User: The target is translation initiation factor 1A from Methanococcus maripaludis.

Target sequence: MRGQQAPQQPTRVRTPRENENEVLGVIEQMLGASRVRVRCMDGKLRMGRIPGKLKRKIWVREDDVVIVTPWEVQSDEKCDVIWRYTKGQVDWLNRKGYLEFMR

Starting antibody Fv, numbered sequentially along each chain: VH: QVQLQQSGPRLVRPSQTLSLTCAISGDSVSRIFASWSWIRQSPSRGLEWLGRTAYRMRWLNDYAVSVKSRITVNPDTSRNQFTLQLNSVTPEDTALYYCARWPLPFDDPPDNRDYWGQGTLVTVSS VL: QSALTQPASVSGSPGQSITISCTGTSSNIEYGGDVSWYQQHPDKAPKVLLYEVDERPSGVSSRFSGSKSGNTASLTISGLQAEDQADYHCSSRASPSTWVFGGGTKLTVL

Computed backbone of the complex, before any changes:
Amino acid sequence: MRGQQAPQQPTRVRTPRENENEVLGVIEQMLGASRVRVRCMDGKLRMGRIPGKLKRKIWVREDDVVIVTPWEVQSDEKCDVIWRYTKGQVDWLNRKGYLEFMR
Amino acid sequence: QVQLQQSGPRLVRPSQTLSLTCAISGDSVSRIFASWSWIRQSPSRGLEWLGRTAYRMRWLNDYAVSVKSRITVNPDTSRNQFTLQLNSVTPEDTALYYCARWPLPFDDPPDNRDYWGQGTLVTVSS
Amino acid sequence: QSALTQPASVSGSPGQSITISCTGTSSNIEYGGDVSWYQQHPDKAPKVLLYEVDERPSGVSSRFSGSKSGNTASLTISGLQAEDQADYHCSSRASPSTWVFGGGTKLTVL
């Protein structure tokens, strides 16, 4: 369940889990073959992929706000996309200061 | 265990610059969900948030309108600390100054505590 | 004076419940306000009791609870104890990256 919103989560917007090395990012560009370019909160520009088990659950477009997990190898260059926010959730993130990296 | 240790002069003359340092142990000043703030407290104005530095892709600095023209907050990653400079002080700047790490937005079970320095009473007097 | 308005003082007896209010505006309380409450004993730094209106950090008693209605947030302390005698401060965002405090409330336990 870590890469997706559970149906029993009431009104709480999921935020990155620092102990699982999760970071926020924004999709800059679709690269095809389930790959995207992600500008990340830690200042890295990464090539992201959607893991196979999540491909039916996560569908992204340019400008979507996402959670990514950098890879252990090439962690500054590569990541997995594990969560996509809805527009209402992005508004919530913005009001709470989570989107400061986009300023 | 996170600890914040303040240092700096306790007496500053009017028109001079108040400078304080907050050294961090048990955490990093560049932790991307942390905000590193300066807050002061006086009997007449209570608690006042002054400003903060935070790393979010780049270093961000934000300041309270009341001091914005006179304040600078800087990180120092090599020493793992952050500083306050408040220029052109007057006796109205006399207060107890705190540094603090402000909140971590975790989804995980708790240790969602704030951490504060010990406080530095700064007197601005001729 | 303060961007957020709190009563200057509140009192109660052991075992009672008391409520401290924090009134602001639609922009800093009502719409998505990230209200926090701090307890401060004499000669000590403030310590967070609640964040996000009603969330308690680990180690904070369930006797402390929070709510929000319109432009007013509230801290409720149930089962009042002598150790609860302290100053209480509310805070919220003035913008996504700036914060304001209330004027503080002195709680006296009689």
């Amino acid at each position: 369940m870590r890469g997706q919103q559970a149906p029993q989560q009431p009104t709480r917007v999921r935020t990155p889990r620092e102990n699982e090395n999760e970071v926020l990012g924004v999709i800059e560009q679709m690269l095809g073959a389930s790959r995207v370019r992600v500008r990340c909160m830690d200042g890295k520009l990464r090539m992201g992929r959607i893991p196979g088990k999540l491909k039916r659950k996560i569908w992204v477009r340019e400008d979507d706000v996402v959670i990514v997990t950098p890879w252990e190898v090439q962690s500054d260059e590569k990541c997995d996309v594990i969560w996509r926010y809805t527009k209402g959730q992005v508004d919530w993130l913005n009001r709470k200061g989570y989107l400061e990296f986009m300023r | 265990q996170v600890q914040l240790q303040q240092s700096g002069p306790r007496l500053v003359r009017p028109s001079q610059t108040l400078s304080l340092t907050c050294a961090i142990s048990g955490d990093s000043v560049s932790r991307i969900f942390a905000s590193w703030s300066w807050i002061r407290q006086s009997p007449s104005r209570g608690l006042e948030w002054l400003g903060r530095t935070a790393y979010r892709m780049r270093w961000l600095n934000d300041y309270a309108v009341s001091v914005k023209s006179r304040i600078t907050v800087n990180p120092d990653t090599s020493r793992n600390q952050f500083t306050l400079q408040l220029n052109s002080v007057t006796p109205e700047d006399t207060a107890l100054y705190y540094c603090a790490r402000w909140p971590l937005p975790f989804d995980d079970p708790p240790d969602n505590r704030d951490y504060w320095g010990q406080g530095t009473l700064v007197t601005v007097s001729s | 004076q303060s961007a957020l308005t709190q009563p200057a003082s509140v009192s109660g007896s052991p075992g009672q419940s008391i409520t401290i209010s924090c009134t602001g505006t639609s922009s800093n309380i009502e719409y998505g306000g990230d209200v926090s409450w701090y307890q401060q004993h004499p000669d000590k730094a403030p310590k967070v009791l609640l964040y996000e209106v009603d969330e308690r950090p680990s180690g904070v008693s369930s006797r402390f609870s929070g709510s929000k209605s319109g432009n007013t947030a509230s801290l409720t302390i149930s089962g009042l104890q002598a150790e609860d005698q302290a100053d209480y401060h509310c805070s919220s965002r003035a913008s996504p990256s700036t914060w304001v405090f209330g004027g503080g409330t002195k709680l006296t336990v009689l």

Advisor: All structures and binding outcomes here come from prediction rather than measurement.

User: The first variant has VH R to M at position 52 and M to D at position 57. R52 forms a salt bridge with target E100, while M57 lies against target R39, G43 and F101 and shares a backbone hydrogen bond with M41. What happens?

Advisor: It is predicted to bind far worse, and no reliable pose emerges. Losing the salt bridge or charging a hydrophobic contact could each be responsible. The start remains the running best.

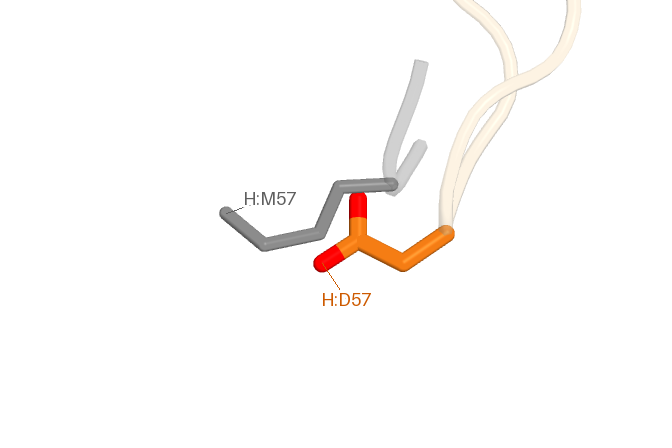
VH M to D at position 57 is overlaid with no target residue near enough to draw; close-ups show old side chains gray, new ones orange and target residues blue. The close-ups each come from a single predicted structure, whose polar contacts are dashed; the text goes by what most predictions agree on, which may be fewer bonds.

User: What about VH Y to F at position 55, which rests against target D42?

Advisor: Predicted affinity is lower. F55 still meets D42, but VH F33 loses target M41 and VL S97 loses target E100, while other contacts form. The hydroxyl seems useful, though its local contacts do not show why.

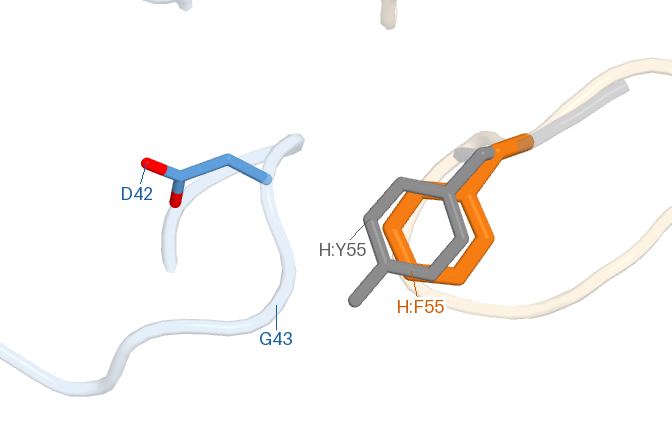
VH Y to F at position 55, beside target D42 and G43.

User: Next come VH F to M at position 33 and L to H at position 60. F33 touches target P16 and M41, and L60 touches target E100 and R103.

Advisor: This variant scores far below the running best, without a dependable pose. Either mutation might disrupt nonpolar packing.

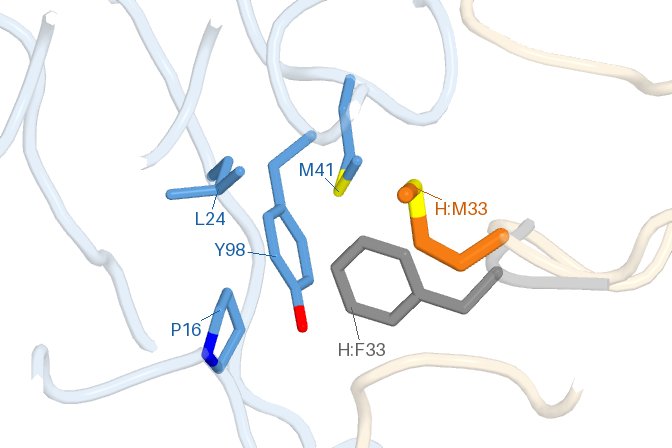
VH F to M at position 33, with target P16, L24, M41 and Y98.

User: And VH F to L at position 33 alone, at that same P16 and M41 contact?

Advisor: It is predicted to bind more weakly. L33 keeps M41 but loses P16, the pose shifts, and the salt bridge from VH R31 to target E18 disappears. An aromatic ring probably fills this site better.

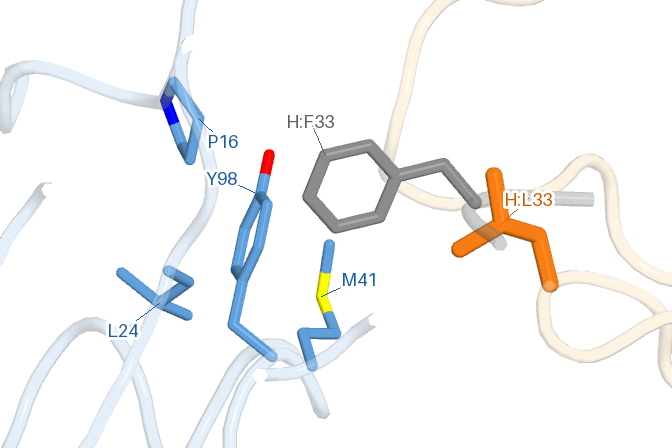
VH F to L at position 33, among target P16, L24, M41 and Y98.

User: How about VH I to L at position 32 with M to A at position 57? I32 contacts target M41 and D42, and M57 contacts target R39, G43, F101 and the M41 backbone.

Advisor: The pair is predicted to bind better and becomes the running best. L32 keeps the same partners, while A57 retains only the backbone hydrogen bond. A long side chain at 57 appears dispensable, but neither mutation can take the credit alone.

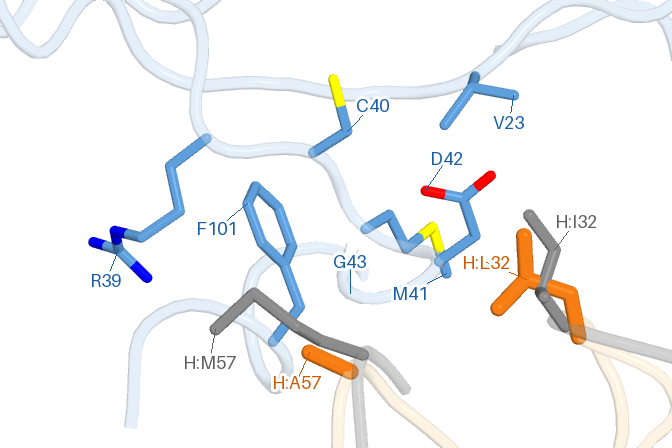
VH I to L at position 32 and M to A at position 57, around target R39, M41, D42 and F101.

User: VH D108 now has no stable target contact. What does D to G at position 108 do?

Advisor: Predicted affinity is about the same, so D108 stays. G108 grazes target E18 and N19, and neighboring VH D107 and P109 pick up E18 contacts. The loop seems able to adjust.

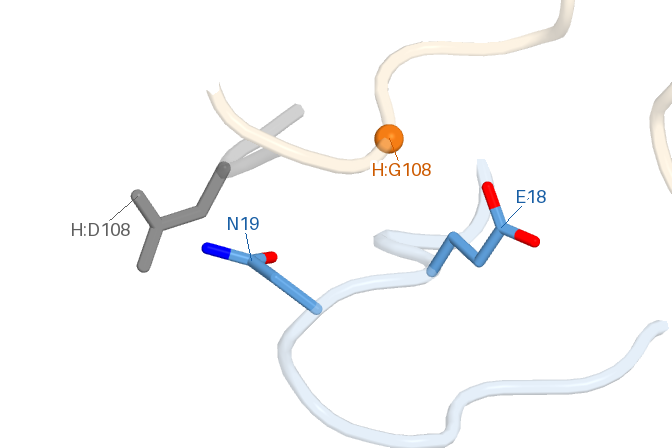
VH D to G at position 108, overlaid near target E18 and N19.

User: Consider VH L to R at position 104 and F to S at position 106. L104 sits against target G97 and Y98, and F106 against target E18.

Advisor: This probably scores below the running best and is not kept. Neither new residue holds a steady contact, suggesting that these CDR-H3 positions prefer hydrophobic side chains.

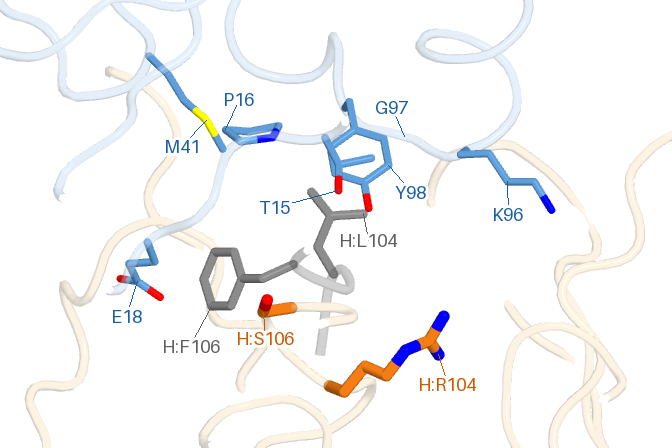
VH L to R at position 104 and F to S at position 106, with target E18, G97 and Y98.

User: Another variant combines VH F to L at position 106, VH P to L at position 109 and VL D to S at position 34. F106 meets target E18, P109 has no steady partner, and D34 brushes target K96.

Advisor: Predicted affinity is higher, and all three carry forward. L106 reaches target P16 as well as E18, L109 grazes E18, and S34 still brushes K96. VH D108 also gains a hydrogen bond to the E18 backbone. A better-seated loop may explain the gain, though no mutation is isolated.

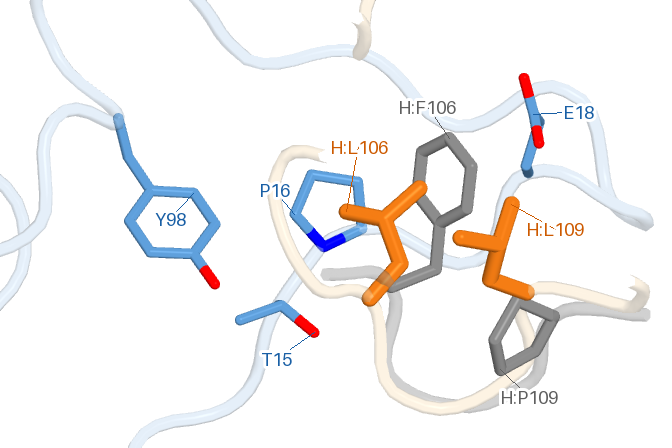
VH F to L at position 106 and P to L at position 109, near target P16 and E18.

User: What of VH L to I at position 32 with P to E at position 110? L32 contacts target M41 and D42, while P110 skims target N19.

Advisor: The variant is predicted to bind worse. Both positions keep their partners, so their contacts do not explain it. Isoleucine's branching or the loss of proline's rigidity could matter.

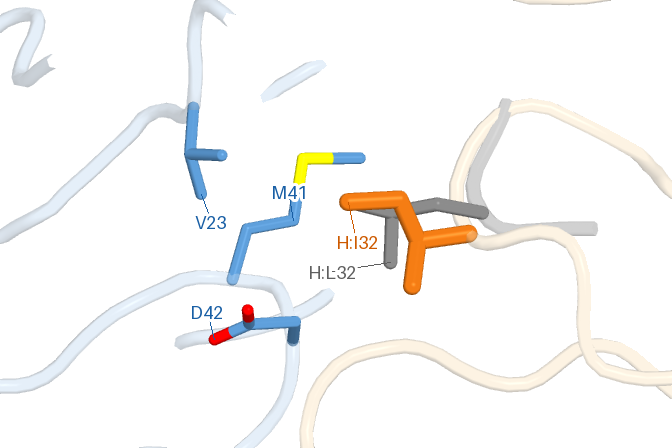
VH L to I at position 32, beside target V23, M41 and D42.

User: Take VH F to L at position 33 with R to Y at position 58. F33 now touches target P16, E18 and M41, and R58 lies near the similarly charged target R103.

Advisor: Predicted affinity is far lower, with no trustworthy pose. Leucine at 33 is already unfavorable alone, so it plausibly contributes, while the effect of Y58 is unresolved.

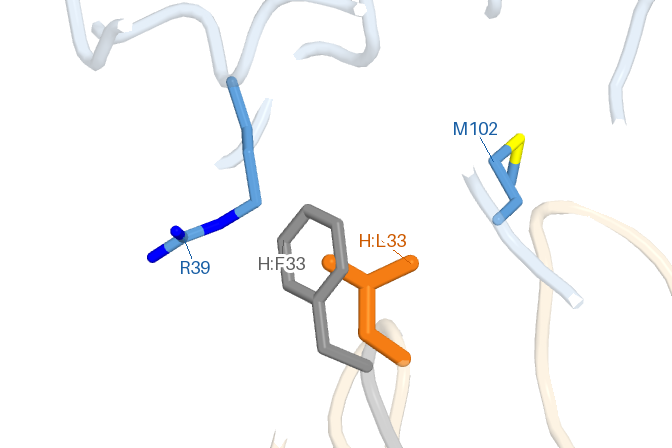
VH F to L at position 33, overlaid with target R39 and M102.

User: And VH F to Y at position 33 with L to S at position 109? F33 has those same partners, and L109 only grazes target E18.

Advisor: It scores about level with the running best, which stays. Y33 keeps M41 and hydrogen-bonds to the target E22 backbone, while S109 remains marginal. This fits a preference for an aromatic ring at 33.

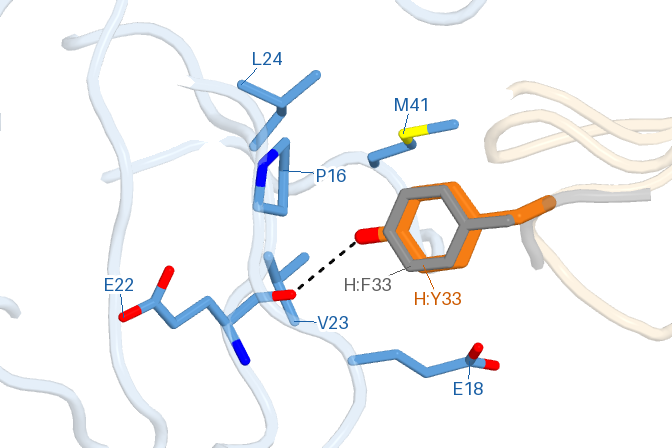
VH F to Y at position 33, with target P16, E18, E22 and M41.

User: VL G32 makes only glancing contact with target R95. How does G to Y at position 32 fare?

Advisor: It is predicted to bind slightly more tightly and becomes the running best. Y32 lies against R95 and makes a backbone hydrogen bond to target K96. VL Y31 also meets R95, though VL S97 loses its bond to target E100. The rings probably offer a useful surface for arginine's long side chain.

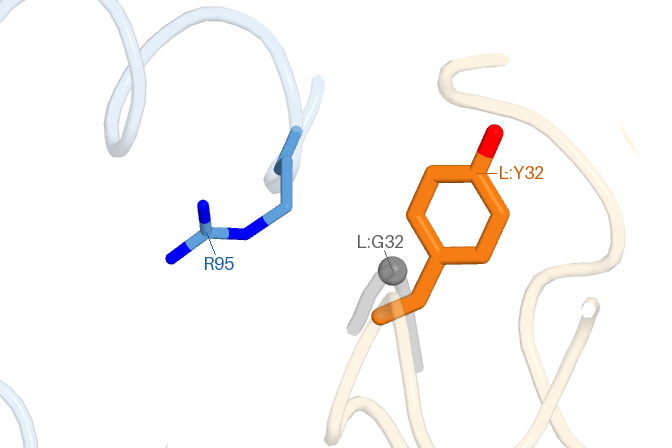
VL G to Y at position 32, beside target R95.

User: What about VH D to G at position 108 with VL S to D at position 34? D108 now touches target R17 and N19 and hydrogen-bonds to the E18 and N19 backbone. S34 hydrogen-bonds to target K96.

Advisor: Predicted affinity is essentially unchanged, and neither mutation is kept. G108 has no stable contact, while D34 rests against K96. The D108 contacts seem expendable, unless D34 compensates.

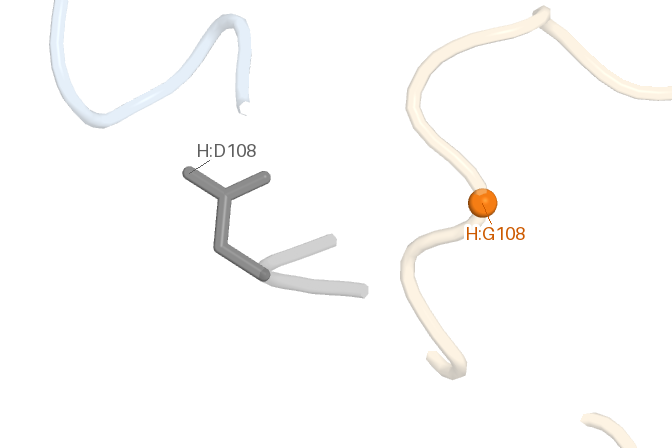
VH D to G at position 108, overlaid with no target residue near enough to draw.

User: Suppose VH D to G at position 108 comes with VH L to S at position 109 and VL S to G at position 97. D108 has those same contacts, L109 skims target E18, and S97 hydrogen-bonds to target R103.

Advisor: That combination is predicted to bind more weakly. G108 and S109 have no steady partners, and G97 only brushes target E100 and R103. Both VH mutations appear in neutral variants, which casts suspicion on the lost serine bond, although their combined effect could also matter.

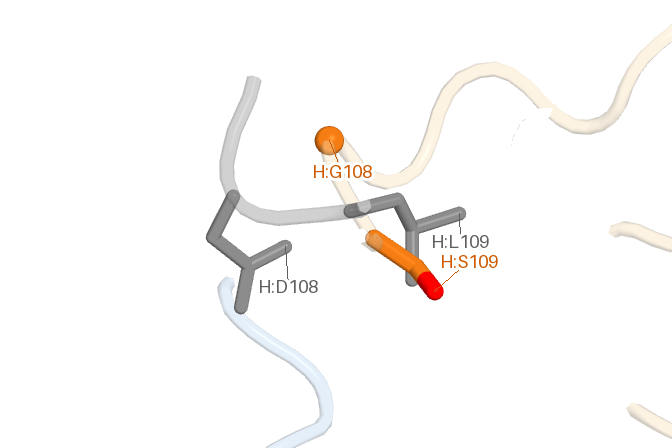
VH D to G at position 108 and L to S at position 109, overlaid with no target residue in drawing range.

User: Which design is best overall, and what does this target want?

Advisor: The best carries VH L32, A57, L106 and L109 with VL Y32 and S34, and is predicted to bind far better than the start.

Its sequence: VH: QVQLQQSGPRLVRPSQTLSLTCAISGDSVSRLFASWSWIRQSPSRGLEWLGRTAYRARWLNDYAVSVKSRITVNPDTSRNQFTLQLNSVTPEDTALYYCARWPLPLDDLPDNRDYWGQGTLVTVSS VL: QSALTQPASVSGSPGQSITISCTGTSSNIEYYGSVSWYQQHPDKAPKVLLYEVDERPSGVSSRFSGSKSGNTASLTISGLQAEDQADYHCSSRASPSTWVFGGGTKLTVL

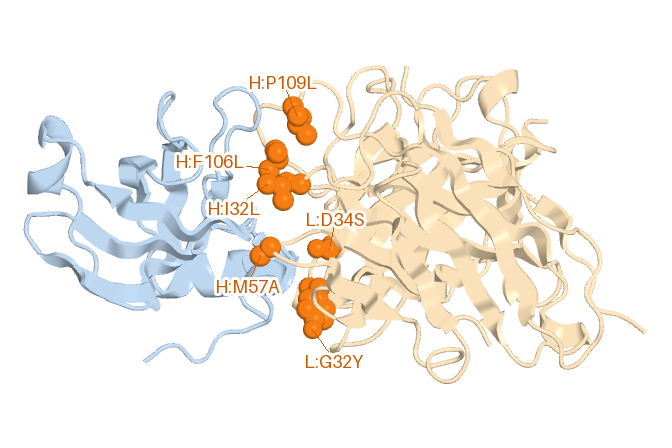
The whole complex, with the target pale blue, the binder pale orange and side chains that differ from the start as orange spheres.

The predictions favor an aromatic residue at VH 33 against target M41, and tyrosine over phenylalanine at VH 55 beside target D42. They also favor leucine at VH 32 paired with alanine at VH 57, whose backbone bonds to target M41. Hydrophobic VH 104 and 106 probably suit target G97, Y98, P16 and E18, while tyrosine at VL 32 adds a little against target R95.

Around this packing, the modelled interface pairs opposite charges: VH R31 with target E18, VH R52 and R56 with target E100, VH D62 with target R103, and VL E52 with target K96. None of these is tested alone.

VH 108 looks tolerant. The predictions argue against leucine at VH 33 and, less certainly because the mutations come in groups, against removing VH R52, putting an acid at VH 57, making VH 104 and 106 polar, or losing the hydroxyl at VL 97.